# Designing a minibinder against a GntR C-terminal domain

How does a small protein grip a surface where oily and polar groups lie side by side? This site, on a GntR C-terminal domain-containing protein, mixes aromatic rings and leucines with charged side chains and backbone groups. Covering the first kind releases water, while covering the second can cost hydrogen bonds.

The target sequence: MIAISSFDVQSGKSCFEFRMGIEGEAAAAAARKRSTADLIILRDIIRQMEGLQHNGQPGLNEDFAFHLGVARASHNDYYVSVLQSLKATIFEGMLYARTTSGLKTVEKVAAINEQHRLVLDAIVEQDADAARAAMRGHLLRCRISTNHWHLA

The starting binder, 94 residues long: SKKEALRLKMLDEMFAFISGSKEGPKGFVDKMYDDIKNNKKVKFSDKELAVLDRIKAAADKSPKALQALLKDLAKEPKLVKKVLRLFLTHIANN

A model of the two together, with the target as the first chain:
Amino acid sequence: MIAISSFDVQSGKSCFEFRMGIEGEAAAAAARKRSTADLIILRDIIRQMEGLQHNGQPGLNEDFAFHLGVARASHNDYYVSVLQSLKATIFEGMLYARTTSGLKTVEKVAAINEQHRLVLDAIVEQDADAARAAMRGHLLRCRISTNHWHLA
Amino acid sequence: SKKEALRLKMLDEMFAFISGSKEGPKGFVDKMYDDIKNNKKVKFSDKELAVLDRIKAAADKSPKALQALLKDLAKEPKLVKKVLRLFLTHIANN
């Protein structure tokens, strides 16, 4: 279990940076190894997140489930175990990333959902390079979104 | 201030998450309370446990009381840190 930080923006930024490497490769592996059953699960999670967009719900459980689902689709349990061990830090990072644009919350959620869709599309097409790039790009945008929490 | 506004918005996101849970705000907080009180791996300060007690009392009253408490706690960075540690510890265990 990763030690829980409390209100530590740098820890959240560092976690996004680490995830770019690990989940980028998990997404590439998922594109190569995913089954039809994996795709059914991932599509269902995406539909759930898109449904929550209209209800104003943050979708934090669903966001985490998507990333974990990609790791499961890699069929390498080390990716799954690492993400599960980071769950608290991932949730903290999501709280930081989602609070940077209050009036743009709907647009922010829509952009995040589109980024997840790009990852899924690359995995469906079995394009490992595109899956890696889409996942890394998504997490980079999340990390950048935490910048409003800089040290003053 | 900008930092206070960010703290408020972050706790609003947390409240939305708690409110959207299947067990609702009271059920979520009850589970978190038990998880924190029975946690053998992570120790909590008396001040953190006092904040937990306030959260549980507010959730027992109503979702609106919980939201009002969180808004008040957002005014002090040290209290937000305590709220986050309680919440994130519960998330880590579930």

The binder meets the site with helices 1 and 5. Each step mutates the best binder so far, called the reference. All structures and outcomes here are predictions from a structural model, unverified by experiment.

## Step 1. Position 17

In helix 1, Phe17 rests against the target's Leu60, Asn61 and Phe91. How does leucine in place of Phe17 alter the interaction?

Prediction: It is greatly diminished. Of those partners, leucine keeps only Leu60. In helix 5, Leu84 and Ile91 each lose a contact, though Ala92 gains one. A branched side chain probably fills this space less well than a flat ring.

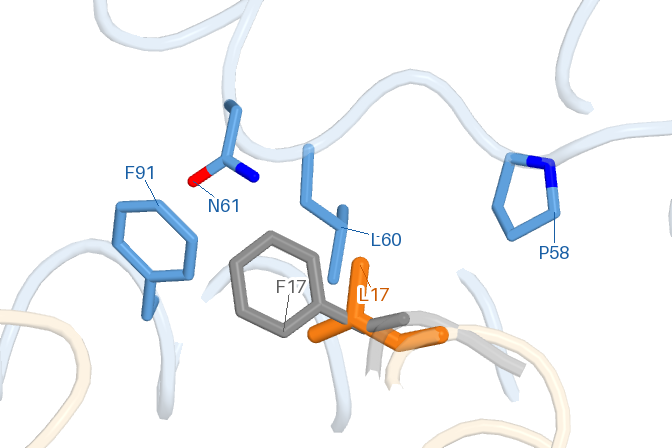
Leucine in place of Phe17 near the target's Leu60, Asn61 and Phe91, with the old side chain gray, the new one orange and target residues blue. Here and below, any dashes link polar atoms that lie close in one sampled model; the discussion ignores those that don't recur across predictions.

## Step 2. Position 88

Leu88, in helix 5, sits among the target's Ile4, Ala88, Phe91 and Glu92. Would valine in place of Leu88 be a gain or a loss for binding?

Prediction: A large loss. The model cannot place the valine with confidence, so any explanation is tentative. Valine is shorter and less suited to helices, and may fail to span the patch.

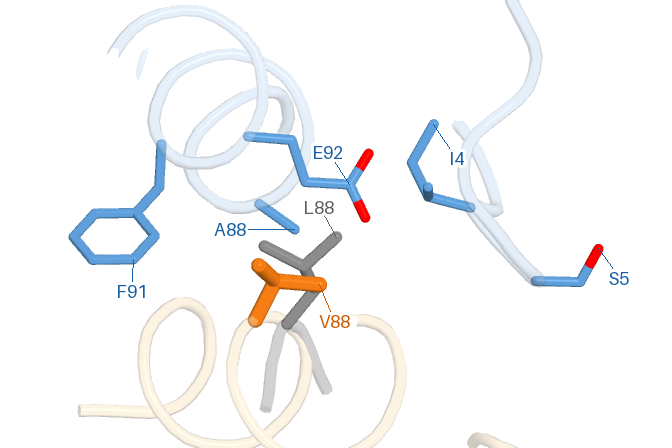
Valine in place of Leu88, with the target's Ile4, Ala88, Phe91 and Glu92.

## Step 3. Position 17

Return to Phe17 and its target partners Leu60, Asn61 and Phe91. With histidine in place of Phe17, which binds more strongly, variant or reference?

Prediction: The variant appears stronger, and becomes the reference. Histidine touches just Leu60, as leucine does, so contacts alone do not explain the difference. Perhaps a flat ring matters, and a polar one suits the neighborhood of the target's Asn61.

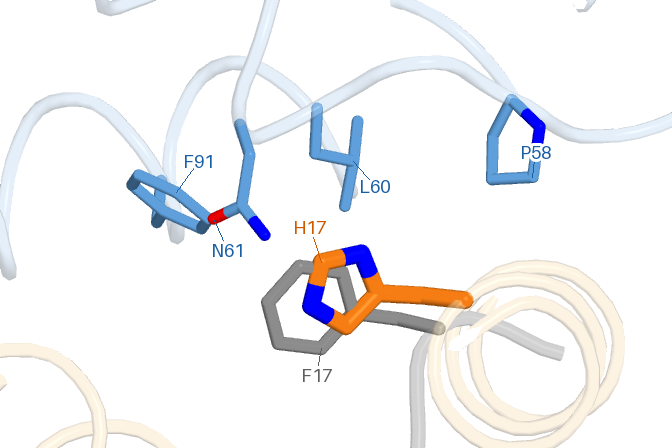
Histidine in place of Phe17, with the target's Leu60, Asn61 and Phe91.

## Step 4. Position 85

Arg85, in helix 5, only grazes the target's Ser6. With glutamine in place of Arg85, is binding stronger or weaker?

Prediction: Weaker. Glutamine finds no lasting partner. The binder's His17 reaches the target's Asn61, but its Asn94 loses a backbone hydrogen bond to the target's Lys87. Arginine's length or charge may help seat the helix.

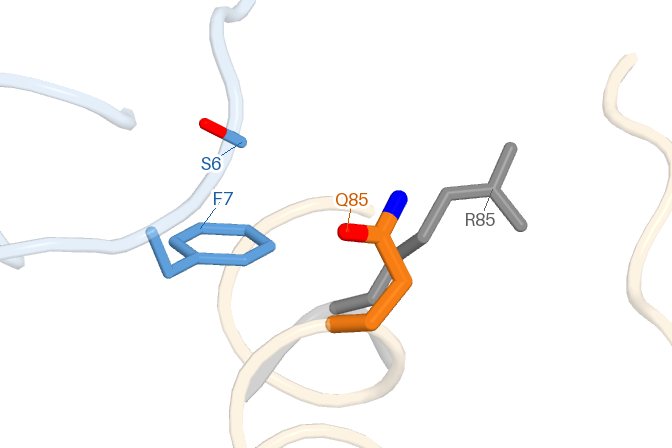
Glutamine in place of Arg85, with the target's Ser6 and Phe7.

## Step 5. Positions 3 and 13

In helix 1, Lys3 touches the target's Ala152, and Glu13 lies against its Pro58 and Leu95. With arginine in place of Lys3 and threonine in place of Glu13, does the binder hold on as well as before?

Prediction: Yes, and even better, so both mutations are carried forward. Arginine brushes the target's His150, while threonine keeps glutamate's two partners. Removing a charge from between nonpolar groups could help, but neither mutation is tested alone.

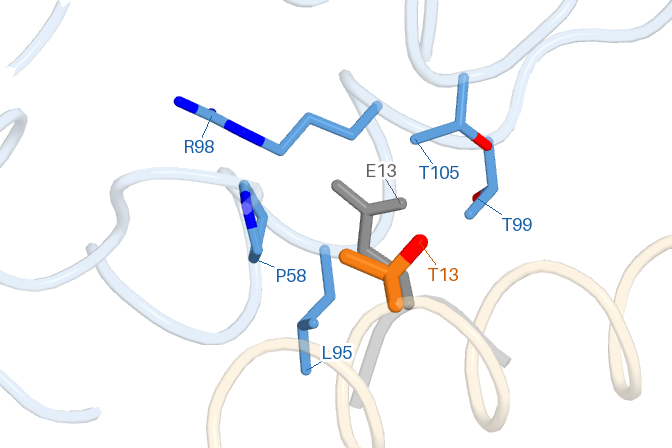
Threonine in place of Glu13, with the target's Pro58 and Leu95.

## Step 6. Positions 85 and 87

In helix 5, Arg85 skims the target's Ser6, and Phe87 leans on its Leu95. Do lysine in place of Arg85 and leucine in place of Phe87 make a gain-of-binding variant?

Prediction: No, it loses binding. Lysine meets the target's Phe7 and the binder's Met14 settles against Leu95, but the new leucine has no stable target contact. Losing the ring's reach is a plausible cause, though the lysine may contribute.

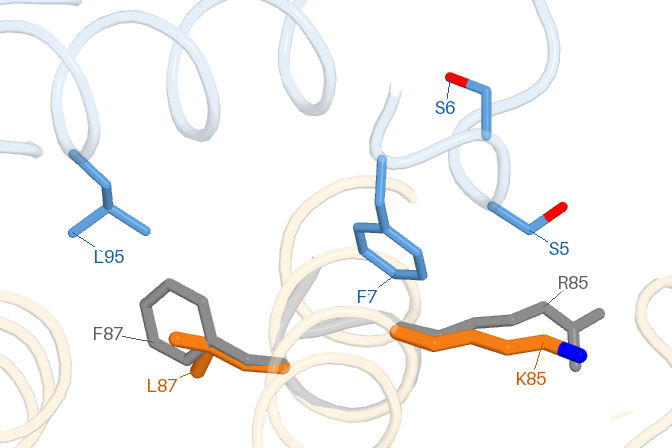
Lysine in place of Arg85 and leucine in place of Phe87, with the target's Ser6, Phe7 and Leu95.

## Step 7. Positions 3 and 17

Arg3 lightly touches the target's His150, and His17 rests on its Leu60. What do leucine in place of Arg3 and methionine in place of His17 do to the interaction?

Prediction: They diminish it sharply. Leucine meets the target's Ala152, and methionine touches both Leu60 and Asn61, so the contacts offer no explanation. The result fits a preference for a ring at 17, but position 3 could also be responsible.

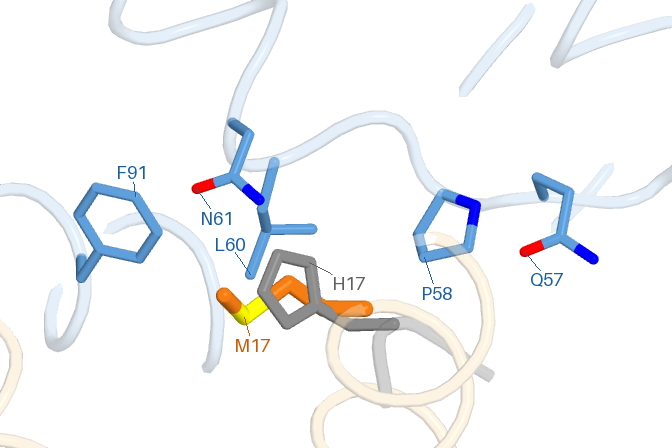
Methionine in place of His17, with the target's Leu60, Asn61 and Phe91.

## Step 8. Position 77

Pro77, in helix 5, contacts the target's Ala152. Is phenylalanine in place of Pro77 a gain or a loss?

Prediction: A large loss. The ring makes no sustained target contact. The binder's Leu6 picks up Ala152, but Asn94 loses its hydrogen bond to the target's Lys87. Proline's rigid backbone may help position the whole helix.

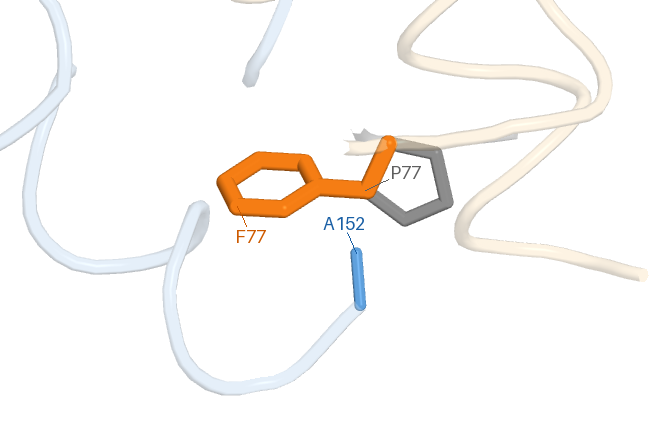
Phenylalanine in place of Pro77, with the target's Ala152.

## Step 9. Positions 9 and 14

In helix 1, Lys9 lies along the target's Thr99 and hydrogen-bonds to the backbone of Thr100, while Met14 grazes its Leu95. With leucine in place of both Lys9 and Met14, does the variant or the reference rank higher?

Prediction: The reference binds more strongly. Leu9 keeps Thr99 but cannot make the hydrogen bond. Leu14 still just grazes the target's Leu95, and the binder's Phe87 loses contact with that residue. Either the missing bond or the disturbed packing could be the cause.

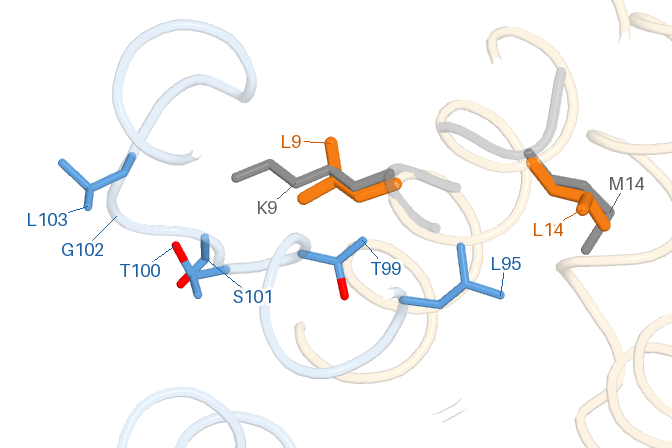
Leucine in place of Lys9 and Met14, with the target's Leu95, Thr99 and Thr100.

## Step 10. Position 16

Ala16, in helix 1, sits against the target's Pro58. Does serine in place of Ala16 make binding stronger or weaker?

Prediction: Neither; about equal, and the reference keeps alanine. Serine also touches Pro58, which suggests that a small side chain serves here with or without a hydroxyl.

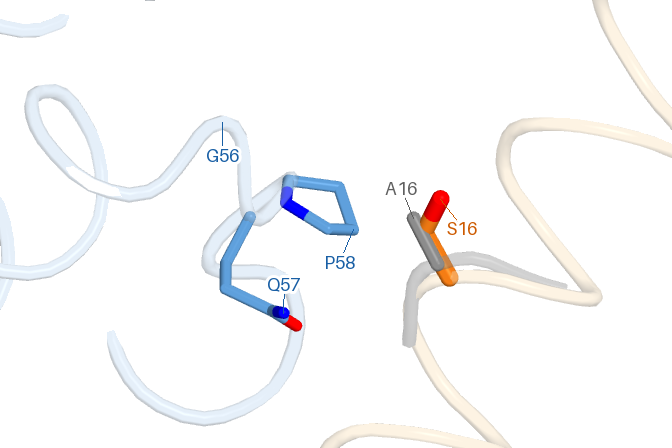
Serine in place of Ala16, with the target's Gln57 and Pro58.

## Step 11. Positions 3 and 88

Arg3 brushes the target's His150, and Leu88 nestles against its Ala88, Phe91 and Glu92. With asparagine in place of Arg3 and tyrosine in place of Leu88, is the hold as good as before?

Prediction: No, it is far poorer. Asparagine touches the target's Ala152. Tyrosine keeps Phe91 and Glu92 but trades Ala88 for Leu95. Taken with the valine result, this suggests a patch sized for leucine, although asparagine may share the blame.

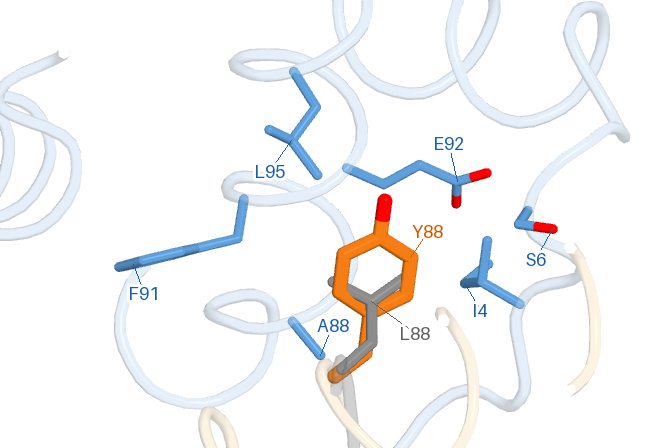
Tyrosine in place of Leu88, with the target's Ala88, Phe91, Glu92 and Leu95.

## Step 12. Positions 16 and 91

Ala16 touches the target's Pro58, and Ile91, in helix 5, covers its Lys87 and Phe91. Should leucine in place of Ala16 with aspartate in place of Ile91 count as gaining binding?

Prediction: No, it loses a great deal. Leucine keeps Pro58, while aspartate retains only Phe91. This comes despite a new hydrogen bond from the binder's Arg3 to the target's Ala152 backbone, and contact between the binder's Ala92 and the target's Ala88. Pressing a carboxylate against an aromatic ring is probably costly, and leucine may also crowd position 16.

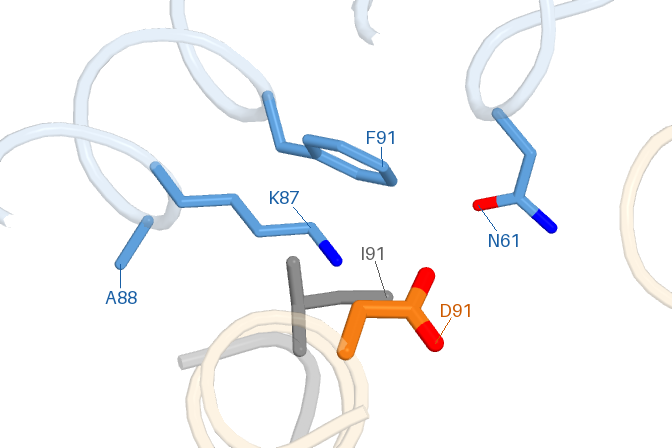
Aspartate in place of Ile91, with the target's Lys87 and Phe91.

## Step 13. Positions 9 and 92

Lys9 contacts the target's Thr99 and bonds to its Thr100 backbone. Ala92, in helix 5, makes only glancing contact with the target's Met1 and Ala88. How does glutamine in place of both Lys9 and Ala92 alter the interaction?

Prediction: It is enhanced, and this variant becomes the reference. Gln9 keeps lysine's contacts and adds a hydrogen bond to the Thr100 side chain. Gln92 bonds to the target backbone at Gln84, Lys87 and Ala88, and lies against the last two. The binder's Arg3 and Leu6 also reach the target's Ala152 and His148, respectively. Amides both donate and accept hydrogen bonds, which may suit both spots, but the credit cannot be divided.

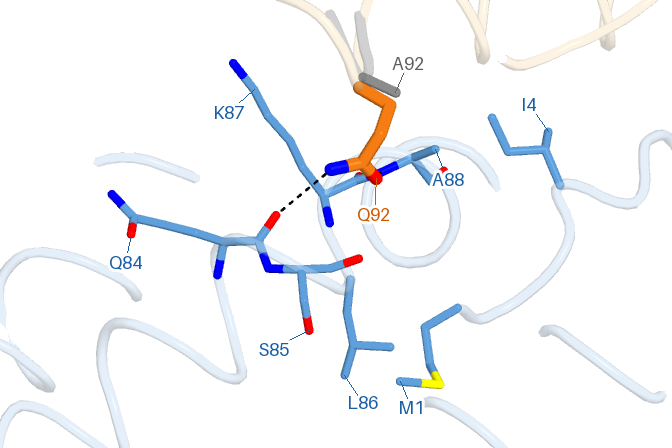
Glutamine in place of Ala92, with the target's Gln84, Lys87 and Ala88.

## Step 14. Positions 9 and 10

Gln9 engages the target's Thr99 and Thr100, and its neighbor Met10 tucks against the target's Leu95, Tyr96 and Trp149. Would glutamate in place of Gln9 with lysine in place of Met10 be a gain or a loss?

Prediction: A large loss. Glutamate keeps Thr99 but makes neither hydrogen bond to Thr100. Lysine touches and bonds to Tyr96, giving up Leu95 and Trp149, and the binder's Arg3 and Leu84 lose contacts too. Plausibly, glutamate lacks the donor a backbone carbonyl needs, and lysine brings charge into an oily patch.

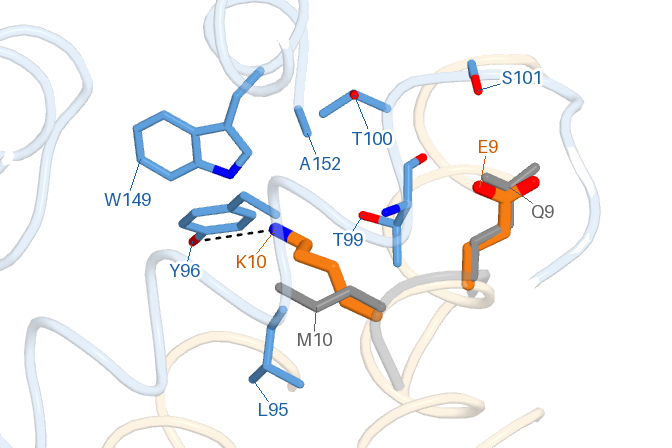
Glutamate in place of Gln9 and lysine in place of Met10, with the target's Leu95, Tyr96, Thr100 and Trp149.

## Step 15. Position 92

Gln92 hydrogen-bonds to the target backbone at Gln84, Lys87 and Ala88. With isoleucine in place of Gln92, which binds more strongly, variant or reference?

Prediction: The reference. Isoleucine meets the target's Ile4 and Ala88 but forms none of those bonds. The binder's Ile91 takes over from Asn94 in bonding to the target's Lys87, and Lys2 reaches Ala152. This stretch of target backbone seems to prefer a polar neighbor.

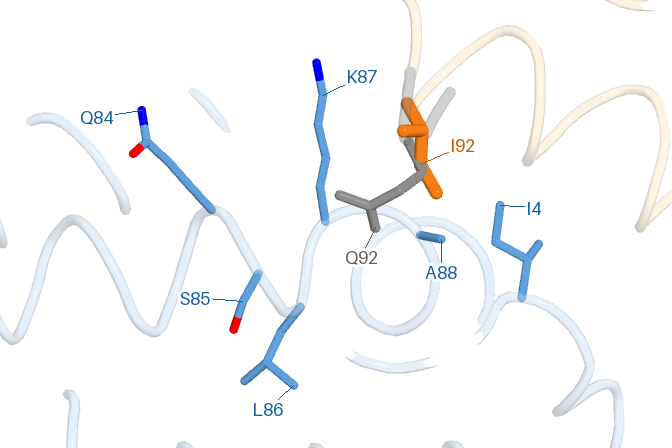
Isoleucine in place of Gln92, with the target's Ile4, Gln84, Lys87 and Ala88.

## Step 16. Positions 3 and 92

Arg3 rests on the target's Ala152, and Gln92 bonds to its backbone around Lys87. With methionine in place of Arg3 and arginine in place of Gln92, is binding stronger or weaker?

Prediction: Neither; about equal, so the reference stands. Methionine meets the target's Trp149, arginine touches Ala88 without glutamine's hydrogen bonds, and the binder's Leu84 leaves the target's Phe7. A long polar side chain may suffice at 92, or methionine may offset a loss there.

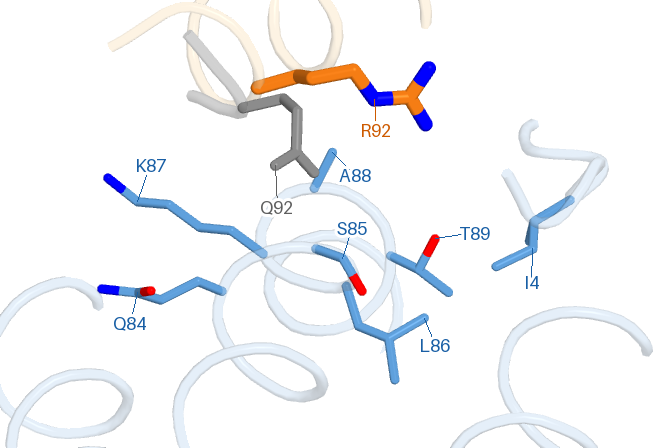
Arginine in place of Gln92, with the target's Gln84, Lys87 and Ala88.

## What the target wants

The best design overall comes from step 13. It carries Arg3, Gln9, Thr13, His17 and Gln92, and is predicted to bind far better than the start, with a confidently modelled interface.

The final sequence: SKREALRLQMLDTMFAHISGSKEGPKGFVDKMYDDIKNNKKVKFSDKELAVLDRIKAAADKSPKALQALLKDLAKEPKLVKKVLRLFLTHIQNN

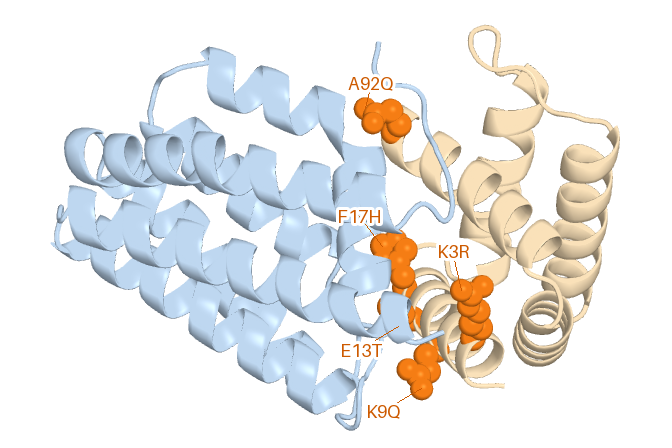
The final complex, with the target pale blue, the binder pale orange and the side chains that differ from the start as orange spheres.

The predictions favor a nonpolar center, with the binder's Met10 against the target's Leu95, Tyr96 and Trp149, Phe87 against Leu95, and Leu88 and Ile91 against Phe91. On either side, the binder's Leu6 covers the target's Trp149 and Leu84 covers Phe7.

Around that center, they favor a flat polar ring at binder position 17, a small residue at 16, and glutamines at 9 and 92 that bond to the target's backbone. Threonine at 13 and arginine at 3 are supported only as a pair. Pro77 and Arg85 are best kept despite their sparse contacts.

The predictions argue against valine at 88, leucine at 17 and isoleucine at 92. With less certainty, because the mutations come in pairs, they also discourage charges at 10 and 91, tyrosine at 88, leucine at 87, and side chains at 9 that cannot donate a hydrogen bond.